A minibinder for the thiosulfate sulfurtransferase GlpE

The starting design is an 87-residue minibinder that rests its third and fourth helices against GlpE, a thiosulfate sulfurtransferase from the Bacteroidota/Chlorobiota group. All structures and binding effects described here are computed, and none is measured in a laboratory.

Target sequence: MKKSPVHCRNFITVFKRKRIYTSFMILNSLYLIFIFSGCDYFFPPLSGENLPVEEASNFILKNRDNKDVVLLDIRTKREFDSVKIEGSVNLDFTMPDFPEMVSKLDKEKRYIIIDQNGIKGAMAAELLKEERFTKVHFISGGIESWIKNNLPVQK

Starting binder sequence: GPEEVLRRFDENEDFDAARRFLERMERDEDPNLRRKAAGARKLLDAIERRMKKSEGRGRESAREDAREVVIFGIYLYRHRQKQKAAE

Predicted complex (target, then binder):
């Protein structure tokens, strides 16, 4: 089924006619119907920590202007400078200050971890959870899988 | 210290030292540390097997993956030491 965020705005306009029975049509106030019917008004939750590359790419594209979503590239600076996913920021996992730098990040944001091949993404996710981050994901197969699937990169 | 484990890995590909380091943390009283260390040790073992079957770039990639597991172990160790100091 194709979901459209446009419909999440408000089907209440259908009932804006301010009919006598608008209290029955508390659709705007009691839009609970959409909850049990698989509401089309919100993004489905991400599947888990380990995101398939296509799911990750769709989420990243839809959230490119969302400052509450951080693309955290944990590769070395050299790797990051060579090729990156647009909008990502670099925090090298192998640098001794990595845990300290993680502790300074805004824990309320959602982090999508990008590594080379998916190996250290899971490890970094565990470290973030130790620091009480709750919205942590990593891209399955890392940037290699991203490139292999012909997804856009920068530089 | 834990830096010695990384040095031995870098100089000698000392998987045994890295494994023993992780196994010590698998016996810690903190169940979260035990779980993460066990996961790391299993990953290290799998990477070692892959490295032994690989040559050239594949071997180099596996070596770097293993090194990152050692670094993760060091991060787990240091975090645990900070917890103990705060108790």
């Amino acid at each position: 089924m194709k979901k459209s965020p446009v419909h999440c705005r408000n089907f209440i306009t259908v009932f804006k006619r301010k009919r006598i029975y608008t209290s029955f049509m508390i659709l705007n106030s009691l839009y609970l119907i959409f909850i049990f019917s698989g509401c089309d008004y919100f993004f489905p939750p991400l599947s888990g920590e380990n995101l398939p590359v296509e799911e990750a790419s769709n989420f990243i594209l839809k959230n490119r202007d969302n400052k509450d979503v951080v693309l955290l590239d944990i590769r070395t600076k050299r790797e990051f400078d060579s090729v990156k996913i647009e909008g990502s920021v670099n925090l090298d996992f192998t640098m001794p200050d990595f845990p300290e730098m993680v502790s300074k990040l805004d824990k309320e944001k959602r982090y999508i971890i990008i590594d080379q091949n998916g190996i250290k993404g899971a490890m970094a996710a565990e470290l973030l959870k130790e620091e009480r981050f709750t919205k942590v994901h990593f891209i399955s197969g890392g940037i290699e899988s991203w490139i292999k699937n012909n997804l856009p990169v920068q530089k | 210290g834990p830096e010695e484990v990384l040095r031995r890995f870098d100089e000698n590909e000392d998987f045994d030292a890295a494994r023993r380091f992780l196994e010590r943390m698998e016996r810690d009283e903190d169940p979260n540390l035990r779980r993460k260390a066990a996961g790391a040790r299993k990953l290290l073992d799998a990477i070692e097997r892959r490295m032994k079957k690989s040559e050239g770039r594949g071997r180099e990639s596996a070596r770097e993956d293993a090194r990152e597991v050692v670094i993760f172990g060091i991060y787990l160790y240091r975090h645990r030491q900070k917890q103990k100091a705060a108790e």

On the binder's fourth helix, Phe72 lies against the target's Phe93, Met123, Glu126 and Leu127, with Val69 on Met123 and Ile71 on Thr94. Binder residues Asp65 and Glu68 make polar contacts to one side, while Tyr75 and His79 meet the target on the other. From the third helix, Arg35 and Lys36 form salt bridges with target glutamates.

Each trial edits the parent sequence, meaning the best design up to that point. Residues named with numbers up to 87 belong to the binder, and those from 93 upward to the target.

Trial 1 puts aspartate in place of Glu68, which pairs with target Lys120, and glutamine in place of Tyr75, which hydrogen-bonds to the backbone of Phe93 and Met95 and touches Phe93, Phe98, Pro99 and Leu127. The variant is a much poorer predicted binder. Asp68 keeps the salt bridge, but Gln75 misses the bond to Met95, and Lys36 loses its bridge to Glu126. Removing the ring may be costly in this setting, though the trial does not separate the edits.

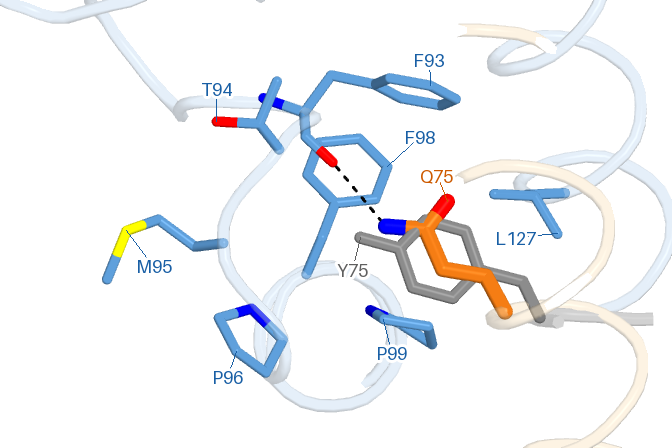
Glutamine (orange) in place of Tyr75 (gray), with target residues including Phe93, Met95 and Pro99 in blue. These views use one predicted model apiece and draw its polar contacts as dashes; the text goes by what most predictions agree on, which may be fewer bonds.

Trial 2 puts leucine in place of Lys36, which bridges to target Glu126 and Glu130, and glutamate in place of Arg57, which has no lasting target contact. The predicted effect is positive, and both edits enter the parent sequence. Leu36 still rests against both glutamates, and His79 gains a hydrogen bond to Glu131. Exposed salt bridges often contribute little, so packing on the glutamates' carbon atoms may serve as well, although Glu57 could also matter.

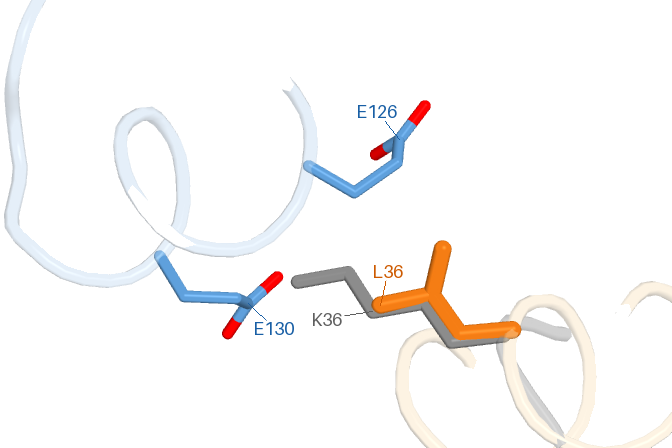
Leucine in place of Lys36, beside target Glu126 and Glu130.

Trial 3 has arginine in place of Asn32, arginine in place of Leu43 and alanine in place of Lys53. Asn32 hydrogen-bonds to target Glu130, Leu43 only grazes Ile119 and Met123, and Lys53 has no regular partner on the target. Together the edits are predicted to impair binding severely. Arg32 pairs with Glu131 and Arg43 with Glu126, while the binder shifts and Arg35 moves from Glu126 to Glu130. The new bridges apparently do not repay the rearrangement, which takes Ile71 off Thr94.

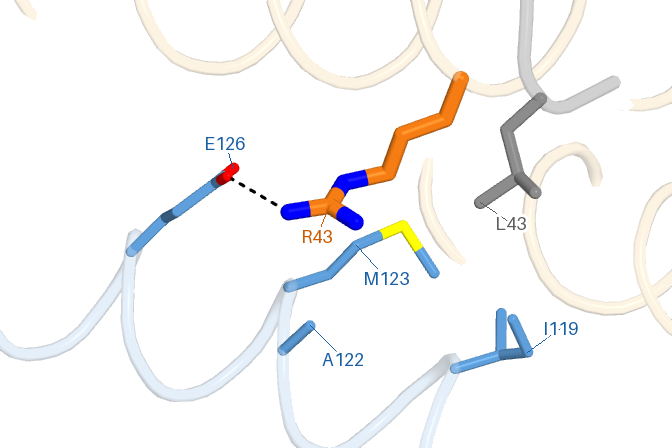
Arginine in place of Leu43, with target Ile119, Ala122, Met123 and Glu126.

Trial 4 tests glutamine in place of Tyr75 alone, where the ring meets target Phe93, Phe98, Pro99 and Leu127. This design is predicted to bind far more weakly. Gln75 makes both backbone hydrogen bonds but packs only against Pro99, and Asn32 loses its bond to Glu130. In this parent, the ring probably supplies packing that holds the surrounding contacts in position.

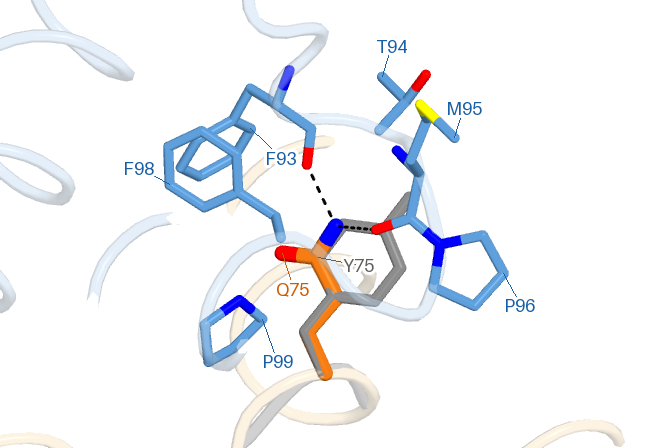
Glutamine in place of Tyr75 near target Phe93, Met95 and Pro99, with the parent overlaid on the variant's pose.

Trial 5 puts arginine in place of Asn32, the hydrogen-bond partner of target Glu130. The predicted effect is strongly negative. The binder cannot be placed reliably, so there are no new contacts to explain the loss.

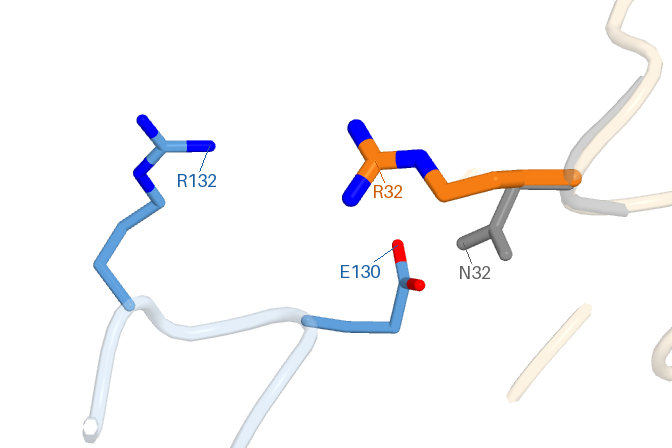
Arginine in place of Asn32 near target Glu130 and Arg132, overlaid on the parent's pose.

Trial 6 combines glutamine in place of Asn32 with arginine in place of both Ser61 and Tyr75. Asn32 bonds to target Glu130 and Tyr75 to the Phe93 loop, while Ser61 makes no sustained contact. The variant is far inferior by the score. Its position on the target is uncertain, and no single edit can be blamed.

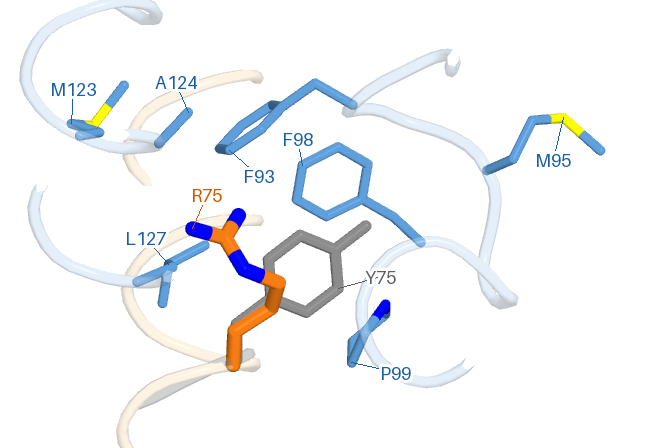
Arginine in place of Tyr75 near target Phe93, Phe98 and Leu127, overlaid on the parent's pose.

Trial 7 uses arginine in place of both Asn32, which bonds to target Glu130, and Leu43, which brushes Ile119 and Met123. It yields a much poorer predicted binder. The shift and salt bridges of trial 3 recur, so that loss does not require the Lys53 edit. Arg32 also comes close to target Arg132, where like charges may repel.

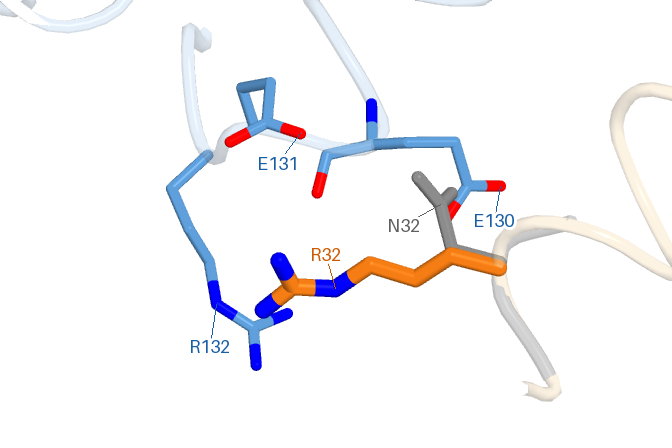
Arginine in place of Asn32 near target Glu130, Glu131 and Arg132, with the parent overlaid on the variant's pose.

Trial 8 puts glutamate in place of Arg35, leucine in place of Ile71 and glutamate in place of Lys82. The old residues respectively pair with target Glu126, touch Thr94 and just reach Glu131. Binding is predicted to be far weaker, and no dependable pose emerges. Turning two positive charges negative beside target glutamates plausibly causes repulsion, though Leu71 may contribute.

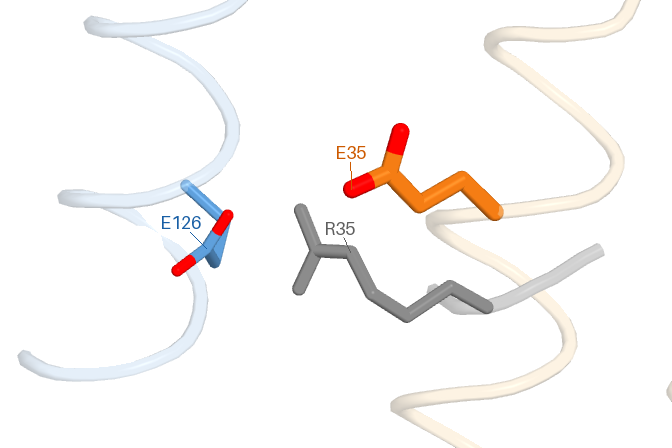
Glutamate in place of Arg35, with target Glu126.

Trial 9 has lysine in place of Asn32, the partner of target Glu130, and arginine in place of Lys82, which skims Glu131. These edits are predicted to impair binding greatly. Lys32 bridges to Glu131, Arg82 finds no stable contact, and the binder shifts, parting Ile71 from Thr94 and Phe72 from Glu126. A long positive side chain at position 32 seems to encourage an arrangement that this parent accommodates poorly.

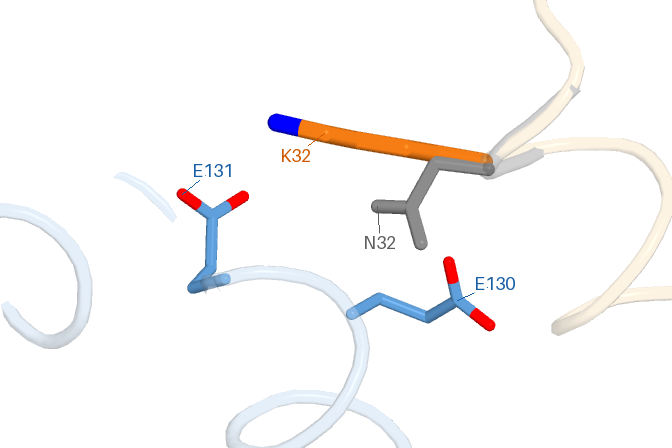
Lysine in place of Asn32 near target Glu130 and Glu131, with the parent overlaid on the variant's pose.

Trial 10 puts glutamine in place of Arg50, leucine in place of Glu68 and alanine in place of Val69. Arg50 has no persistent target contact, Glu68 pairs with Lys120, and Val69 touches Met123. The predicted effect is strongly negative, with no trustworthy placement of the binder. Removing a charge pair while trimming the adjacent nonpolar contact is a likely cause.

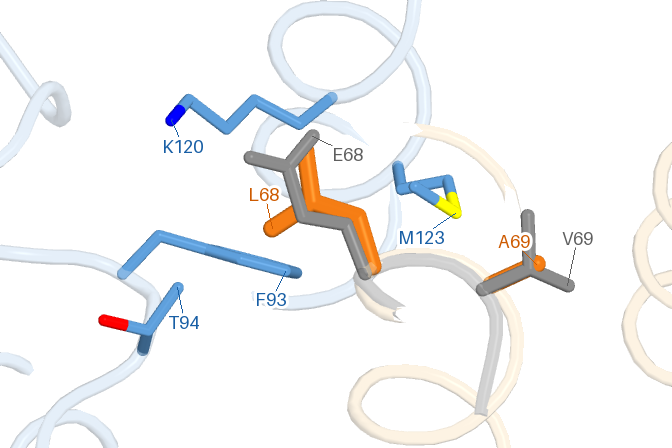
Leucine in place of Glu68 and alanine in place of Val69 near target Lys120 and Met123, overlaid on the parent's pose.

Trial 11 tries histidine in place of Asn32, which hydrogen-bonds to target Glu130. The result is a poorer predicted binder, by less than with arginine alone. His32 keeps the bond, but Arg35 loses its bridge to Glu126 and Phe72 its contact with Phe93. The bulkier ring may disturb the fit elsewhere.

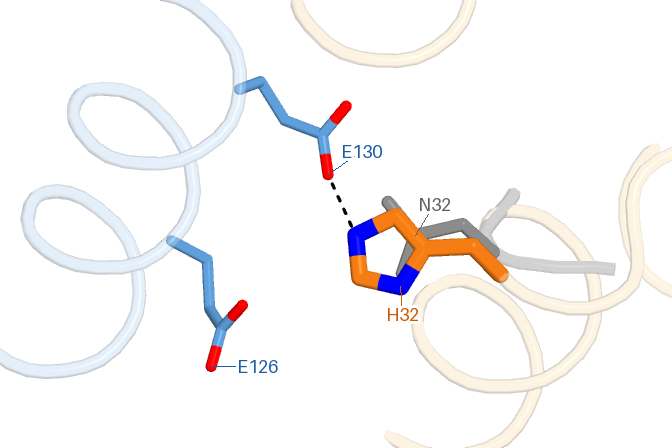
Histidine in place of Asn32, with target Glu126 and Glu130.

Trial 12 combines arginine in place of Asn32, phenylalanine in place of Leu43 and glutamine in place of Tyr75. Asn32 bonds to target Glu130, Leu43 lightly touches Ile119 and Met123, and Tyr75 holds the Phe93 loop. The variant is predicted to bind more tightly, and all three edits join the parent sequence.

Phe43 covers Ile119, Ala122 and Met123, Arg32 lies against Glu130, and Gln75 keeps both backbone bonds. Arg35 switches to Glu130, Leu36 reaches Leu127 and His79 reaches Pro99, while Ile71 leaves Thr94. Since Arg32 and Gln75 are each very unfavorable alone, their effects depend on context. The three edits may suit one shared arrangement, with Phe43 adding nonpolar packing, but no variant isolates its part.

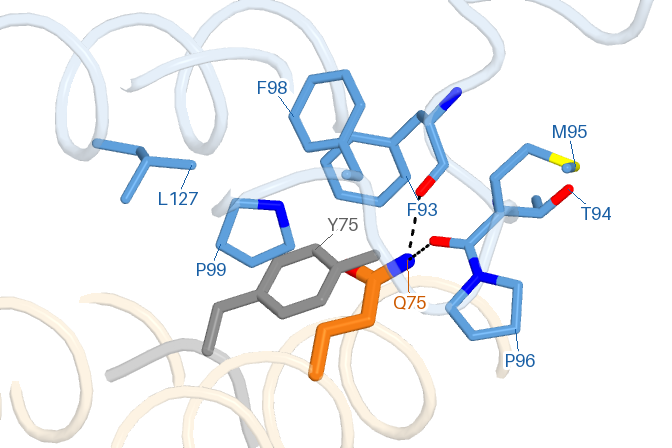
Glutamine in place of Tyr75, with target Phe93, Met95, Phe98, Pro99 and Leu127.

Trial 13 puts aspartate in place of Glu68, the salt-bridge partner of target Lys120. The edit is predicted to improve binding and is carried forward. Asp68 makes the same contacts, so they do not explain the gain. A shorter side chain may give up less freedom when it pairs.

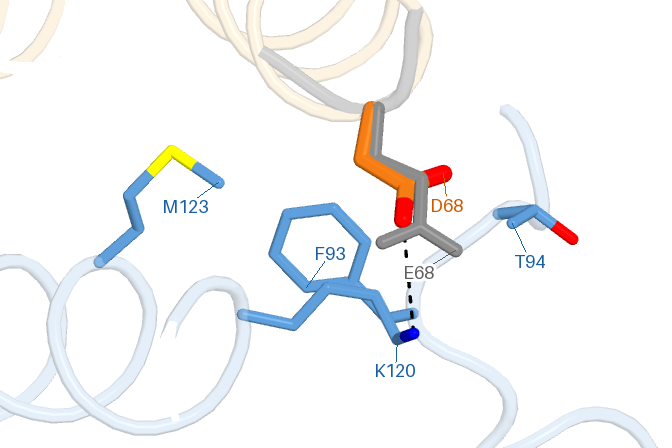
Aspartate in place of Glu68, with target Phe93, Thr94, Lys120 and Met123.

Trial 14 has arginine in place of Phe72, which sits against target Phe93, Met123 and Leu127, and histidine in place of Lys82, which now pairs with Glu100. The design is far inferior by the score, and its pose is unresolved. Burying a charge in that nonpolar patch is probably costly, though the change at position 82 may add to the loss.

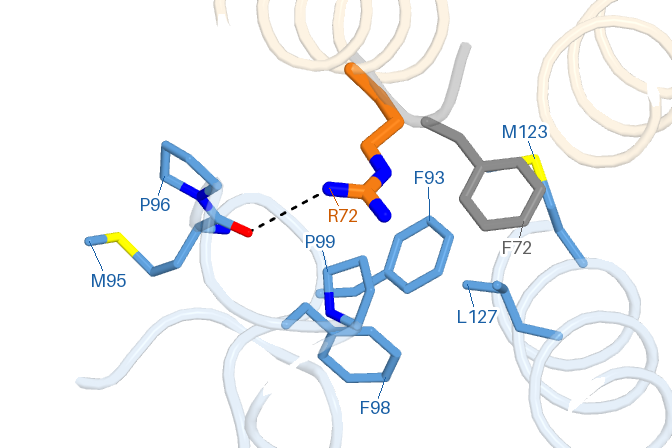
Arginine in place of Phe72, with target Phe93, Met123 and Leu127.

Trial 15 puts arginine in place of both Phe43, which covers target Ile119, Ala122 and Met123, and His79, which touches Pro99 and hydrogen-bonds to Glu100. Predicted binding is essentially unchanged, and the parent sequence stays. Arg43 lies along Ala122 and Met123 and bridges to Glu126, while Arg79 keeps Pro99 and bridges to Glu131. The new charge pairs may offset the lost contacts, so a ring at position 43 does not appear essential.

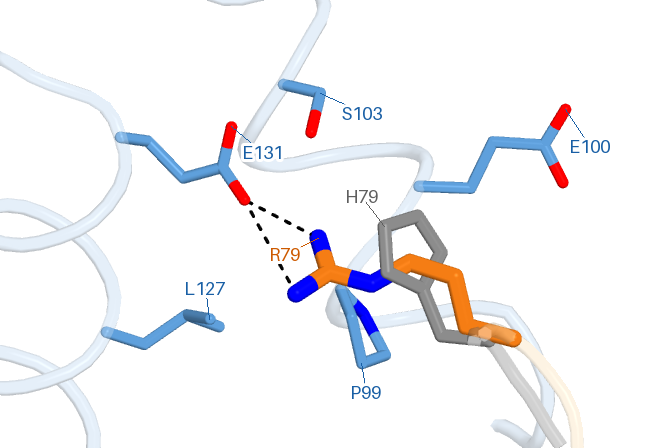
Arginine in place of His79, with target Pro99, Glu100 and Glu131.

Trial 16 uses tryptophan in place of Leu36, alanine in place of Asp65 and tyrosine in place of Asp68. Leu36 touches target Glu126, Leu127 and Glu130, Asp65 bonds to Asn117, and Asp68 pairs with Lys120. The variant is predicted to bind much more weakly and has no well-defined position. Lost polar contacts and crowding by the large rings are both possible causes.

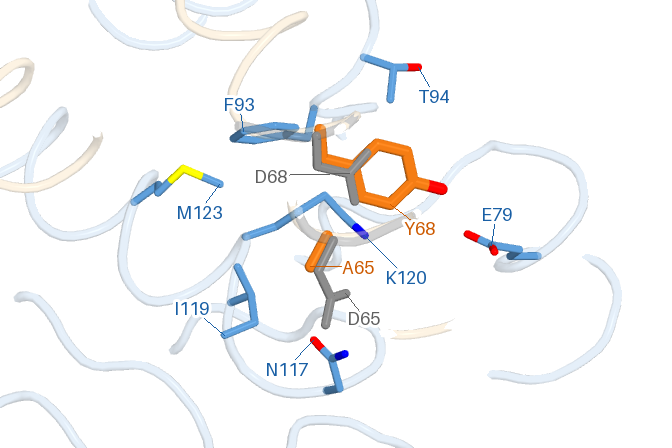
Tyrosine in place of Asp68 and alanine in place of Asp65 near target Asn117, Ile119 and Lys120, overlaid on the parent's pose.

Trial 17 tests methionine in place of Lys82, which bridges to target Glu100. The predicted effect is about neutral, and the edit is not kept. Met82 still touches Glu100, suggesting that the charge pair at this edge matters little.

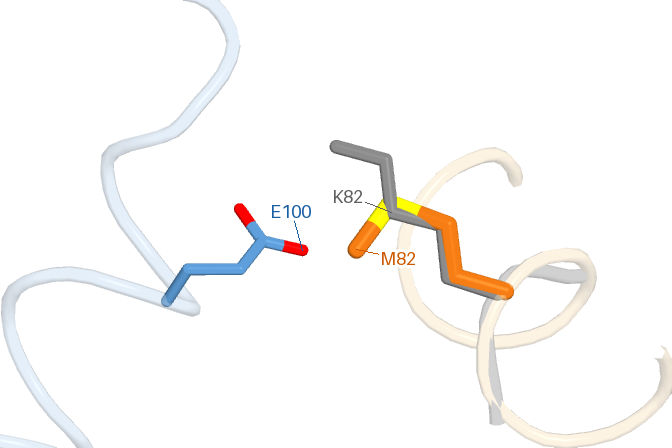
Methionine in place of Lys82, beside target Glu100.

Trial 18 puts glutamate in place of Asp65, which bonds to target Asn117 and touches Ile119, and alanine in place of Phe72, which contacts Phe93, Met123 and Leu127. This is a far poorer predicted binder. Glu65 loses the hydrogen bond, Ala72 falls short of Leu127, and the binder shifts, drawing Phe43 off Ile119 and Gln75 off Pro99. Alanine probably leaves the central patch underfilled, although either edit could drive the loss.

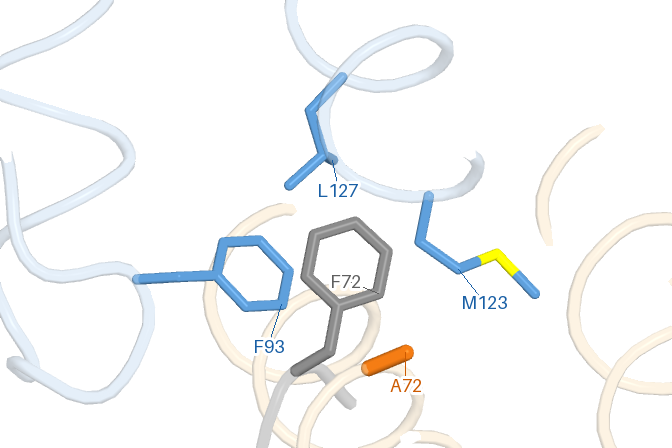
Alanine in place of Phe72, with target Phe93, Met123 and Leu127.

The best design overall comes from trial 13 and is a far better predicted binder than the start. It carries Arg32, Leu36, Phe43, Glu57, Asp68 and Gln75.

Final binder sequence: GPEEVLRRFDENEDFDAARRFLERMERDEDPRLRRLAAGARKFLDAIERRMKKSEGEGRESAREDARDVVIFGIQLYRHRQKQKAAE

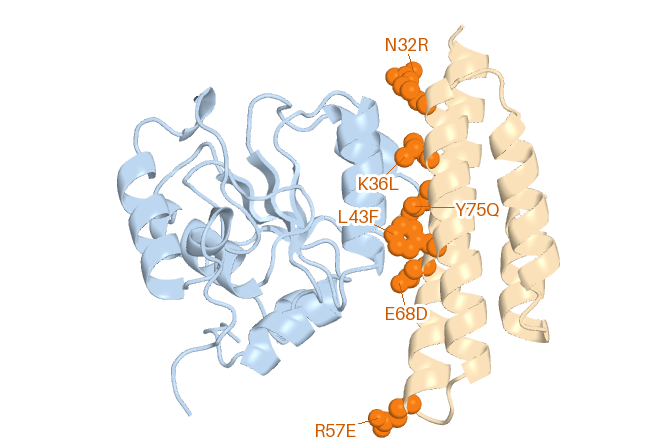
The final complex, with the target pale blue, the binder pale orange and side chains that differ from the start as orange spheres.

The predictions favor a binder that covers the target's nonpolar patch around Phe93, Met123 and Leu127, with a large hydrophobic side chain at position 72 supported by Val69, Leu36 and Phe43. Arginine is also tolerated at position 43 in the final background, when accompanied by Arg79. Around this center, they favor short acidic side chains at positions 65 and 68, facing target Asn117 and Lys120, a positive charge at 35, facing Glu126 or Glu130, and a side chain at 75 that hydrogen-bonds to the backbone of Phe93 and Met95. Position 82 can do without its charge.

The predictions disfavor designs that shrink or charge position 72, strip the acids from 65 and 68, or point new acids at the target's glutamates, although that evidence comes from combined edits. Positions 32, 43 and 75 are best chosen together, because Arg32 and Gln75 are each predicted to impair binding alone, yet to improve it when both accompany Phe43.